A valine on the face of a helix marks this site on a response regulator from Herbaspirillum. Leucines and an alanine continue the greasy surface along that helix, and a nearby loop adds a proline. The binder set against it is a 75-residue minibinder.

The target sequence: MMSEGDDFSPSHRPIAVIDDDLGVRAALCNLLDSAGYRSCSFDCGEDFLVSPCLEQACCAIVDLGLARMSGFELAEQLAQLRPTLPLLLISAQVTPAQRQRALALGFPLLTKPVDADTLLVLLTATLLYGRT

The starting design: SEKAPKGFTPEELADLFTILVEGLQLKLKKLKKKLKKNPGDKKLQKIIRETEIHLEAVKEKFPKAWEIIERRKNQ

The two are predicted to dock like this:
Amino acid sequence: MMSEGDDFSPSHRPIAVIDDDLGVRAALCNLLDSAGYRSCSFDCGEDFLVSPCLEQACCAIVDLGLARMSGFELAEQLAQLRPTLPLLLISAQVTPAQRQRALALGFPLLTKPVDADTLLVLLTATLLYGRT
Amino acid sequence: SEKAPKGFTPEELADLFTILVEGLQLKLKKLKKKLKKNPGDKKLQKIIRETEIHLEAVKEKFPKAWEIIERRKNQ
Repeated sequence: MMSEGDDFSPSHRPIAVIDDDLGVRAALCNLLDSAGYRSCSFDCGEDFLVSPCLEQACCAIVDLGLARMSGFELAEQLAQLRPTLPLLLISAQVTPAQRQRALALGFPLLTKPVDADTLLVLLTATLLYGRT
Repeated sequence: SEKAPKGFTPEELADLFTILVEGLQLKLKKLKKKLKKNPGDKKLQKIIRETEIHLEAVKEKFPKAWEIIERRKNQ
């Protein structure tokens, strides 16, 4: 393959990771890096919303249990600011109410700890056909 | 990683993709309902088309998992 063609690889746009747990953020970013994705990470939704990554991201992995702005509140703001940005929601405990709300928003919800193979295969399907 | 998409059975992929597929299908249903209220909305038309293409891409790339998901709906 010619070197100029490699500039269009899937790793151009970062995956945002929003989780107030440092260990979870580090683990997810390391996993994404090992799979060839770039990432940007935040410990709160507010910091993501004012960052350059808001416009650059191709997907966001969002913890529902964020301390300040909740993950669902963040998802609702993203529906206004980036309506085509796919989200993957994660939670330490998935309740029936959270599952119903995630489905109504149209986003998958995974239970932490997030299995590496599960996350990566879901990302493949989520990013299939580049959503703008 | 290079190994993440391999090693899953079609049943395991169906379990994982049911969440994504149901979410996209519900999104599509809501968008089509919204379009009926404003049939000329080209932004909505574009999002609907992109959502339909996404669902077709999942079906095309993971046909056995797709068949299992569809079969489960009829049970």

The valine is target V121, and at the start the binder's P5, F8 and F17 gather around it. From the binder's first helix, I19 and L20 rest on target P108, while its second helix lies along the target from A125 to Y129. Each mutant below is made from the best design so far, the incumbent, and compared with it. All structures and outcomes here come from computer prediction, with nothing measured in an experiment.

The first mutant, K6→Y, is predicted to impair binding. K6 sits in the binder's opening loop with no stable partner on the target. With tyrosine there, the binder cannot be placed reliably, so the contacts offer no explanation.

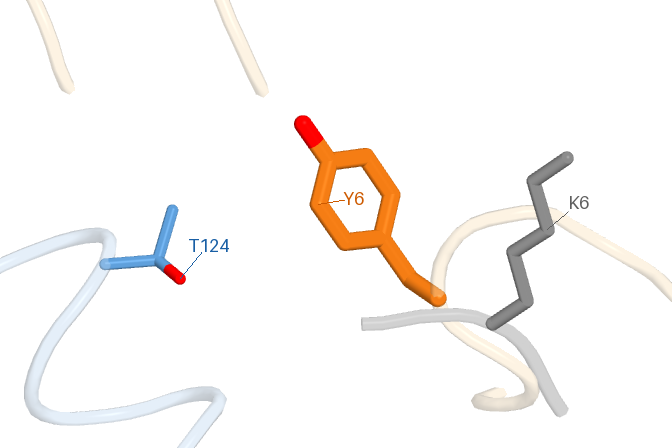
K6→Y near target T124, overlaid on the earlier pose, with the old side chain gray, the new one orange and the target blue. Each close-up shows one of several predicted models, with close polar atoms joined by dashes; the text counts only contacts that most of the models share.

Together, S1→W and I53→D are predicted to improve binding, and this mutant becomes the incumbent. The serine at the binder's tip had no lasting contact, whereas tryptophan lies against target T124. In the second helix, aspartate touches target Y129 as isoleucine did. The added ring may bury more surface, but neither mutation is tested alone.

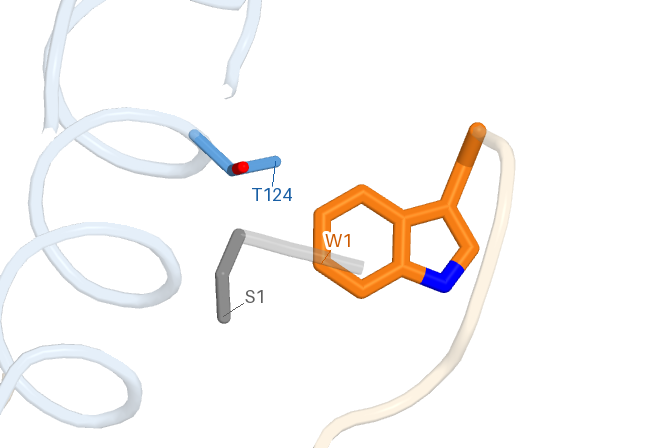
S1→W beside target T124, with the old binder overlaid on the new pose.

With L13→V and H54→Y, predicted binding is greatly reduced. Binder L13 only grazes target V121, but H54 hydrogen-bonds to the backbone of target A125 and T126 and leans on T126 and Y129. The mutant has no dependable pose. Tyrosine plausibly cannot reproduce the smaller histidine's bonding geometry, though the valine may share the blame.

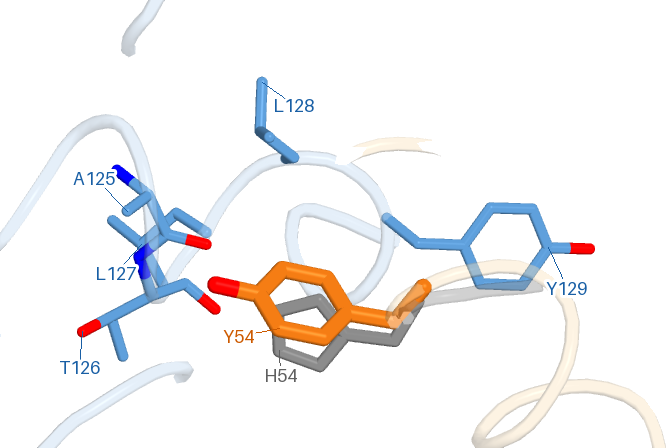
H54→Y overlaid on the earlier pose, with target residues A125 through Y129.

K6→Y, now tried alongside the incumbent's W1 and D53, is predicted to impair binding severely. The lysine still has no regular contact to lose, and the tyrosine version again has no trustworthy placement, leaving the cause unclear.

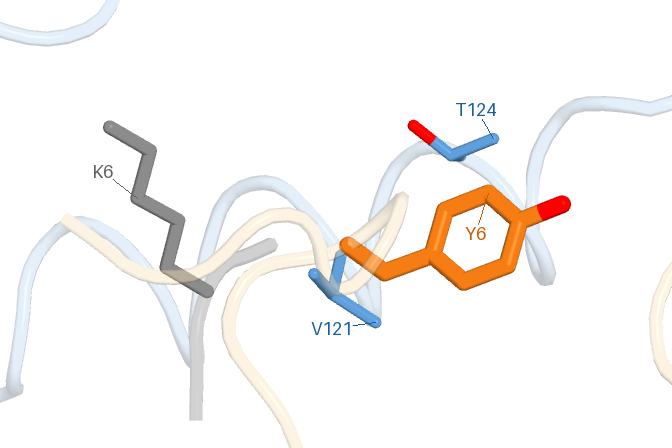
K6→Y overlaid on the earlier pose, near target V121 and T124.

Pairing W1→S with L20→Y sharply reduces predicted binding. The first mutation removes the tryptophan that touched target T124. The second puts a large ring with a polar tip where leucine fitted against target P108 and A125. Crowding is a reasonable guess, but there is no reliable complex in which to check it.

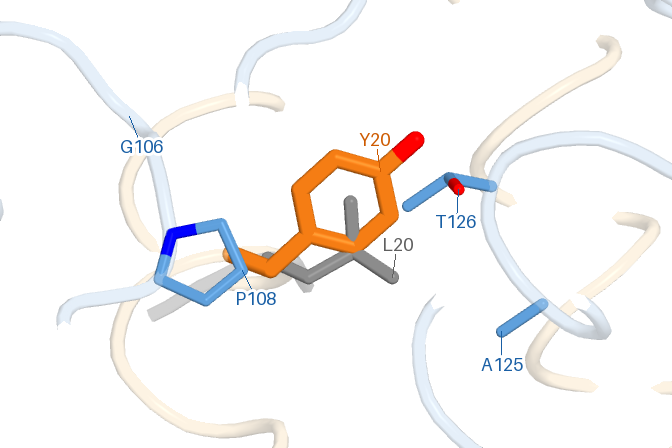
L20→Y among target G106, P108, A125 and T126.

Predicted binding is reduced by F8→Y with L20→M. In the incumbent, F8 lies on target D117 and V121, and L20 spans target P108 and A125. Both mutations are conservative, one adding a hydroxyl and the other flexibility, yet the binder's position becomes uncertain. At least one of these sites seems particular about its side chain.

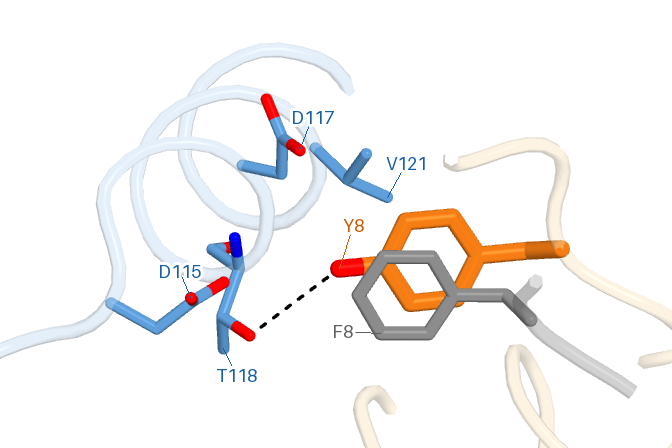
F8→Y beside target D115, D117, T118 and V121.

The single mutation E22→I, in the first helix, is predicted to impair binding. The glutamate just brushes target L103, which would seem a natural partner for isoleucine. The mutant yields no convincing pose, however, and the contacts do not account for the loss.

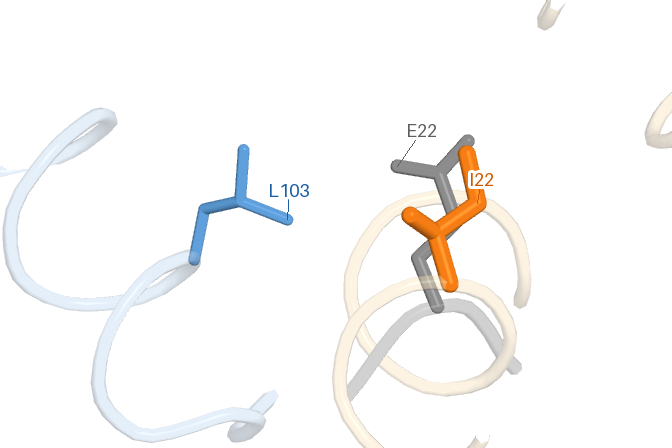
E22→I overlaid on the earlier pose, next to target L103.

Combining K6→Y with L24→N greatly improves predicted binding, and both mutations are carried forward. Neither old side chain had a consistent contact. Now Y6 lies against target D117 and L120, and N24 hydrogen-bonds to the backbone of target G106, which a leucine side chain cannot do. Elsewhere, binder L13 settles on target V121 and binder F62 on target L128, while W1 leaves target T124. Since K6→Y alone hurt this same incumbent, the asparagine may secure a pose in which the tyrosine becomes useful.

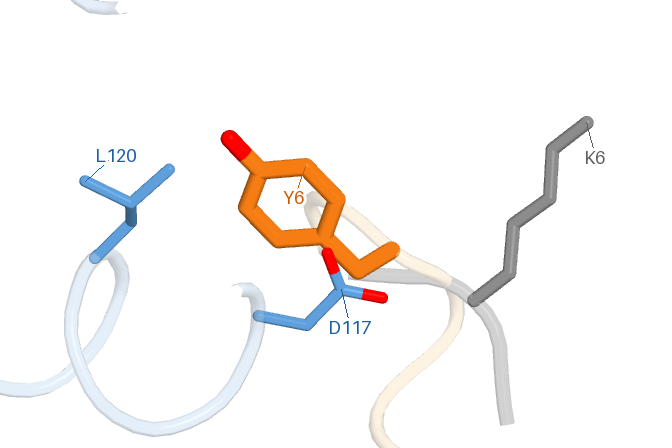
K6→Y with target D117 and L120.

On this background, E22→I is predicted to improve binding, and it joins the incumbent. Isoleucine makes a proper nonpolar contact with target L103, where glutamate only skimmed it. The same mutation lost earlier, which suggests that this contact pays off only once the rest of the binder is well seated.

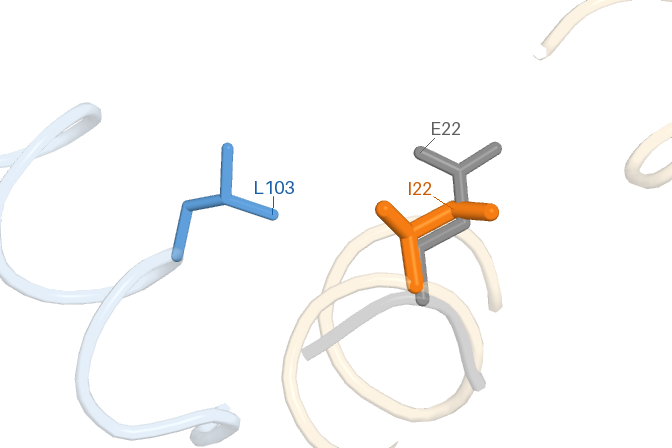
E22→I beside target L103.

A mutant carrying Y6→L and I22→V has reduced predicted binding. Y6 covered target D117, L120 and V121, and leucine holds on to none of them. Valine still reaches target L103. The missing ring is the more visible change, although the smaller side chain at binder position 22 could also cost something.

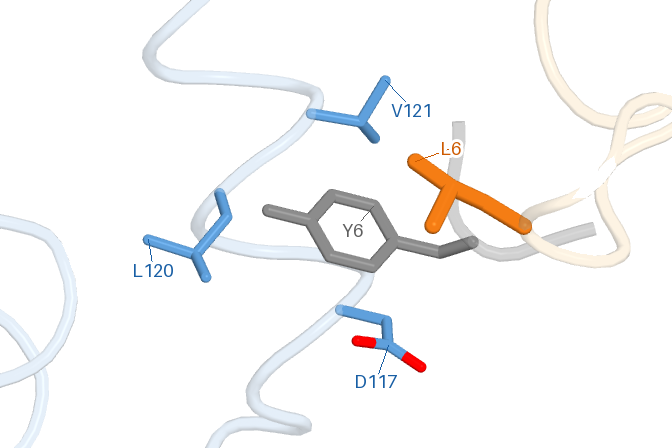
Y6→L near target D117, L120 and V121.

L13→F plus E50→V is predicted to impair binding heavily. Each position keeps its partner, F13 on target V121 and V50 on target T84, but binder I47 loses its own contact with T84. That modest difference hardly explains so large a drop. Extra bulk in the first helix or a branched residue in the second might disturb the fit.

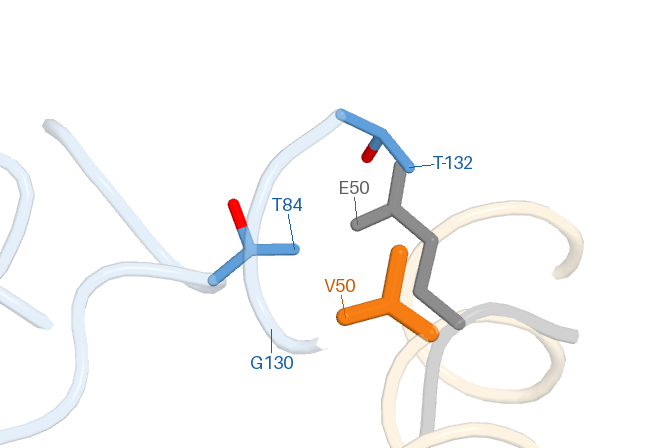
E50→V with target T84, G130 and T132.

When L20→I comes with A57→M, predicted binding is much reduced. The incumbent sets L20 against target P108 and A125, and the small A57 against target L128. The mutant cannot be positioned with any certainty. Isoleucine branches closer to the backbone than leucine and methionine needs more room than alanine, so either could spoil a close fit.

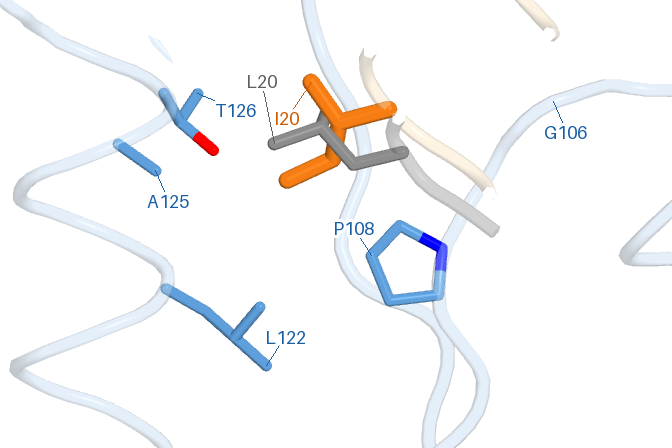
L20→I among target G106, P108, L122, A125 and T126.

I19→Y is predicted to impair binding. In the first helix, I19 nestles among target A102, L103, G106, F107 and P108. Tyrosine keeps most of these and reaches target R99, but gives up G106. Binder N24 also loses its hydrogen bond to G106, while binder K27 gains one to the backbone of target P83. The larger ring appears to shift the helix into a less favorable position.

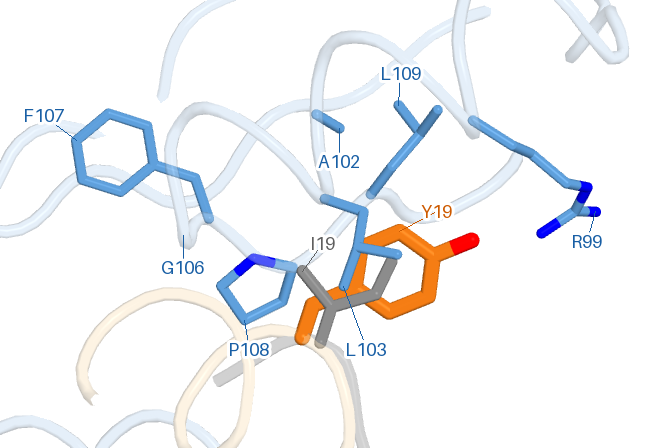
I19→Y with target R99, A102, L103 and G106 through L109.

At the same position, I19→E leaves predicted binding essentially unchanged, and the incumbent keeps its isoleucine. Glutamate forms a salt bridge with target R99 and still touches L103, F107 and P108, but no longer A102 or G106. The charge pair seems to repay roughly what is lost in packing.

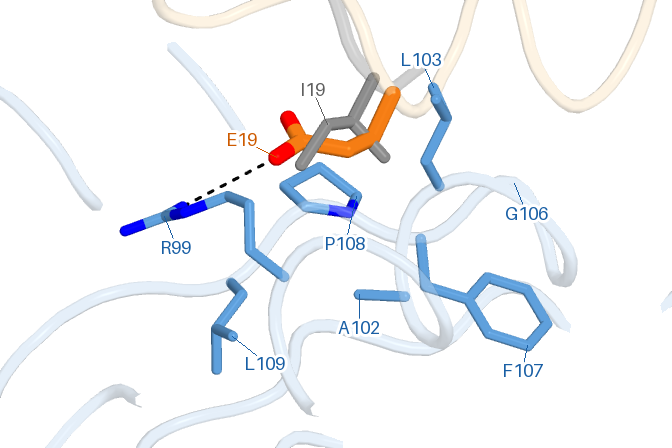
I19→E with target R99, A102, L103 and G106 through L109.

Predicted binding is steeply reduced by I22→L with K61→P. Binder I22 had rested on target L103 and binder K61 on target L128, and no credible pose shows what replaces those contacts. Proline lacks the backbone hydrogen that helices use for bonding and may distort the end of the second helix, though its effect cannot be separated from the leucine's.

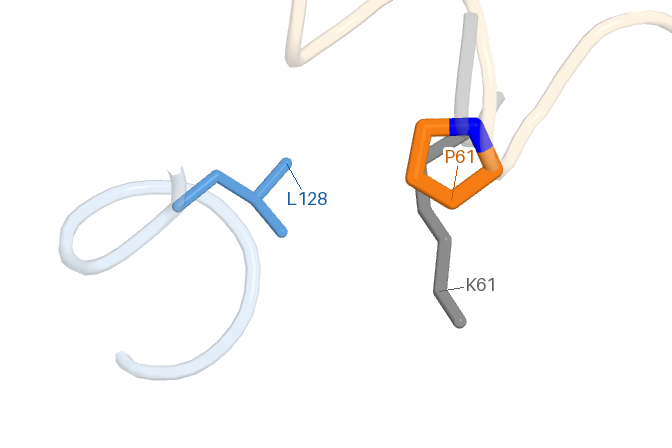
K61→P overlaid on the earlier pose, beside target L128.

The double mutation Y6→K and L20→F is predicted to impair binding badly. Lysine abandons the tyrosine's patch on target D117, L120 and V121. F20 keeps target P108 but trades A125 for T126. Binder I19 slips off target G106 and P108, and binder H54 loses its hydrogen bond to target A125, as though the ring were wedging the surfaces apart. New contacts from binder A57 to target Y129 and binder F62 to target V121 do not make up the difference.

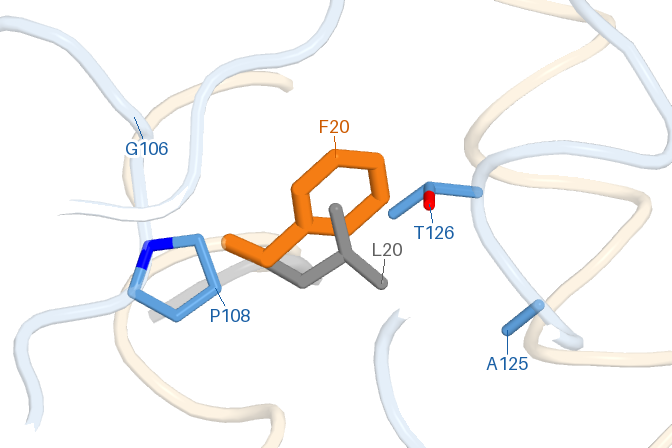
L20→F among target G106, P108, A125 and T126.

With F8→N, predicted binding is greatly reduced. Phenylalanine lay across target D117 and V121, whereas the small, polar asparagine finds no lasting partner and the binder adopts a different pose. This mutation comes alone, so it suggests that the ring helps anchor the whole arrangement.

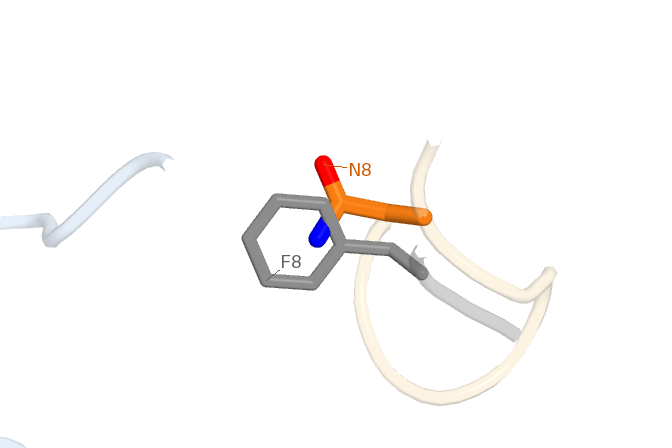
F8→N with the old binder overlaid on the new pose and no target residue near enough to draw.

The best design of the series carries S1→W, K6→Y, E22→I, L24→N and I53→D. Its predicted binding is greatly improved over the start, and its interface is modelled with confidence.

Its sequence: WEKAPYGFTPEELADLFTILVIGNQLKLKKLKKKLKKNPGDKKLQKIIRETEDHLEAVKEKFPKAWEIIERRKNQ

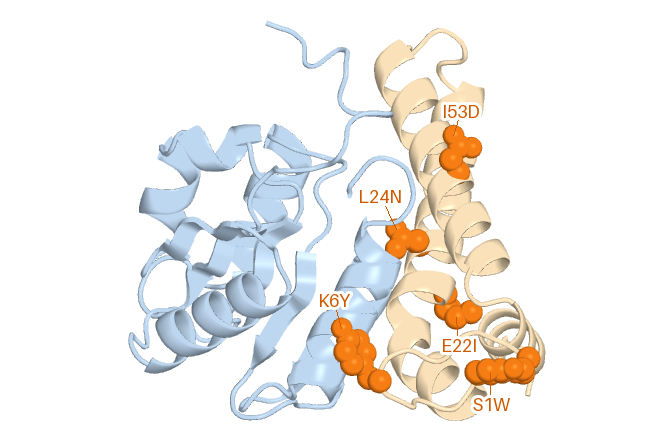
The final complex, with the target pale blue, the binder pale orange and the side chains that differ from the start as orange spheres.

The predictions favor a binder that wraps target V121 in nonpolar side chains, here P5, Y6, F8, L13 and F17, with L16 alongside on target T118. Phenylalanine at binder position 8 has the most direct support, while tyrosine at 6 is favored only in the company of N24. Around target L103 and P108, they favor isoleucine at binder position 22 once Y6 and N24 are present, and leucine at 20. Position 19 takes either isoleucine or a glutamate that reaches target R99.

The favored design also uses polar side chains to meet the target's backbone, with N24 bonding to target G106 and H54 to target A125 and T126. The second helix completes the interface by laying A57, V58 and K61 against target L128. W1 and D53 arrived together and W1 ends up outside the interface, so neither is an established requirement.

The clearest things to avoid are a small polar residue like asparagine at binder position 8 and a bulky tyrosine at 19. Every mutant that replaces L13 or L20 also loses, as do those with tyrosine at 54, methionine at 57 or proline at 61. Each of those carries a second mutation, so the predictions argue more tentatively for keeping both leucines, the histidine and an undisturbed second helix.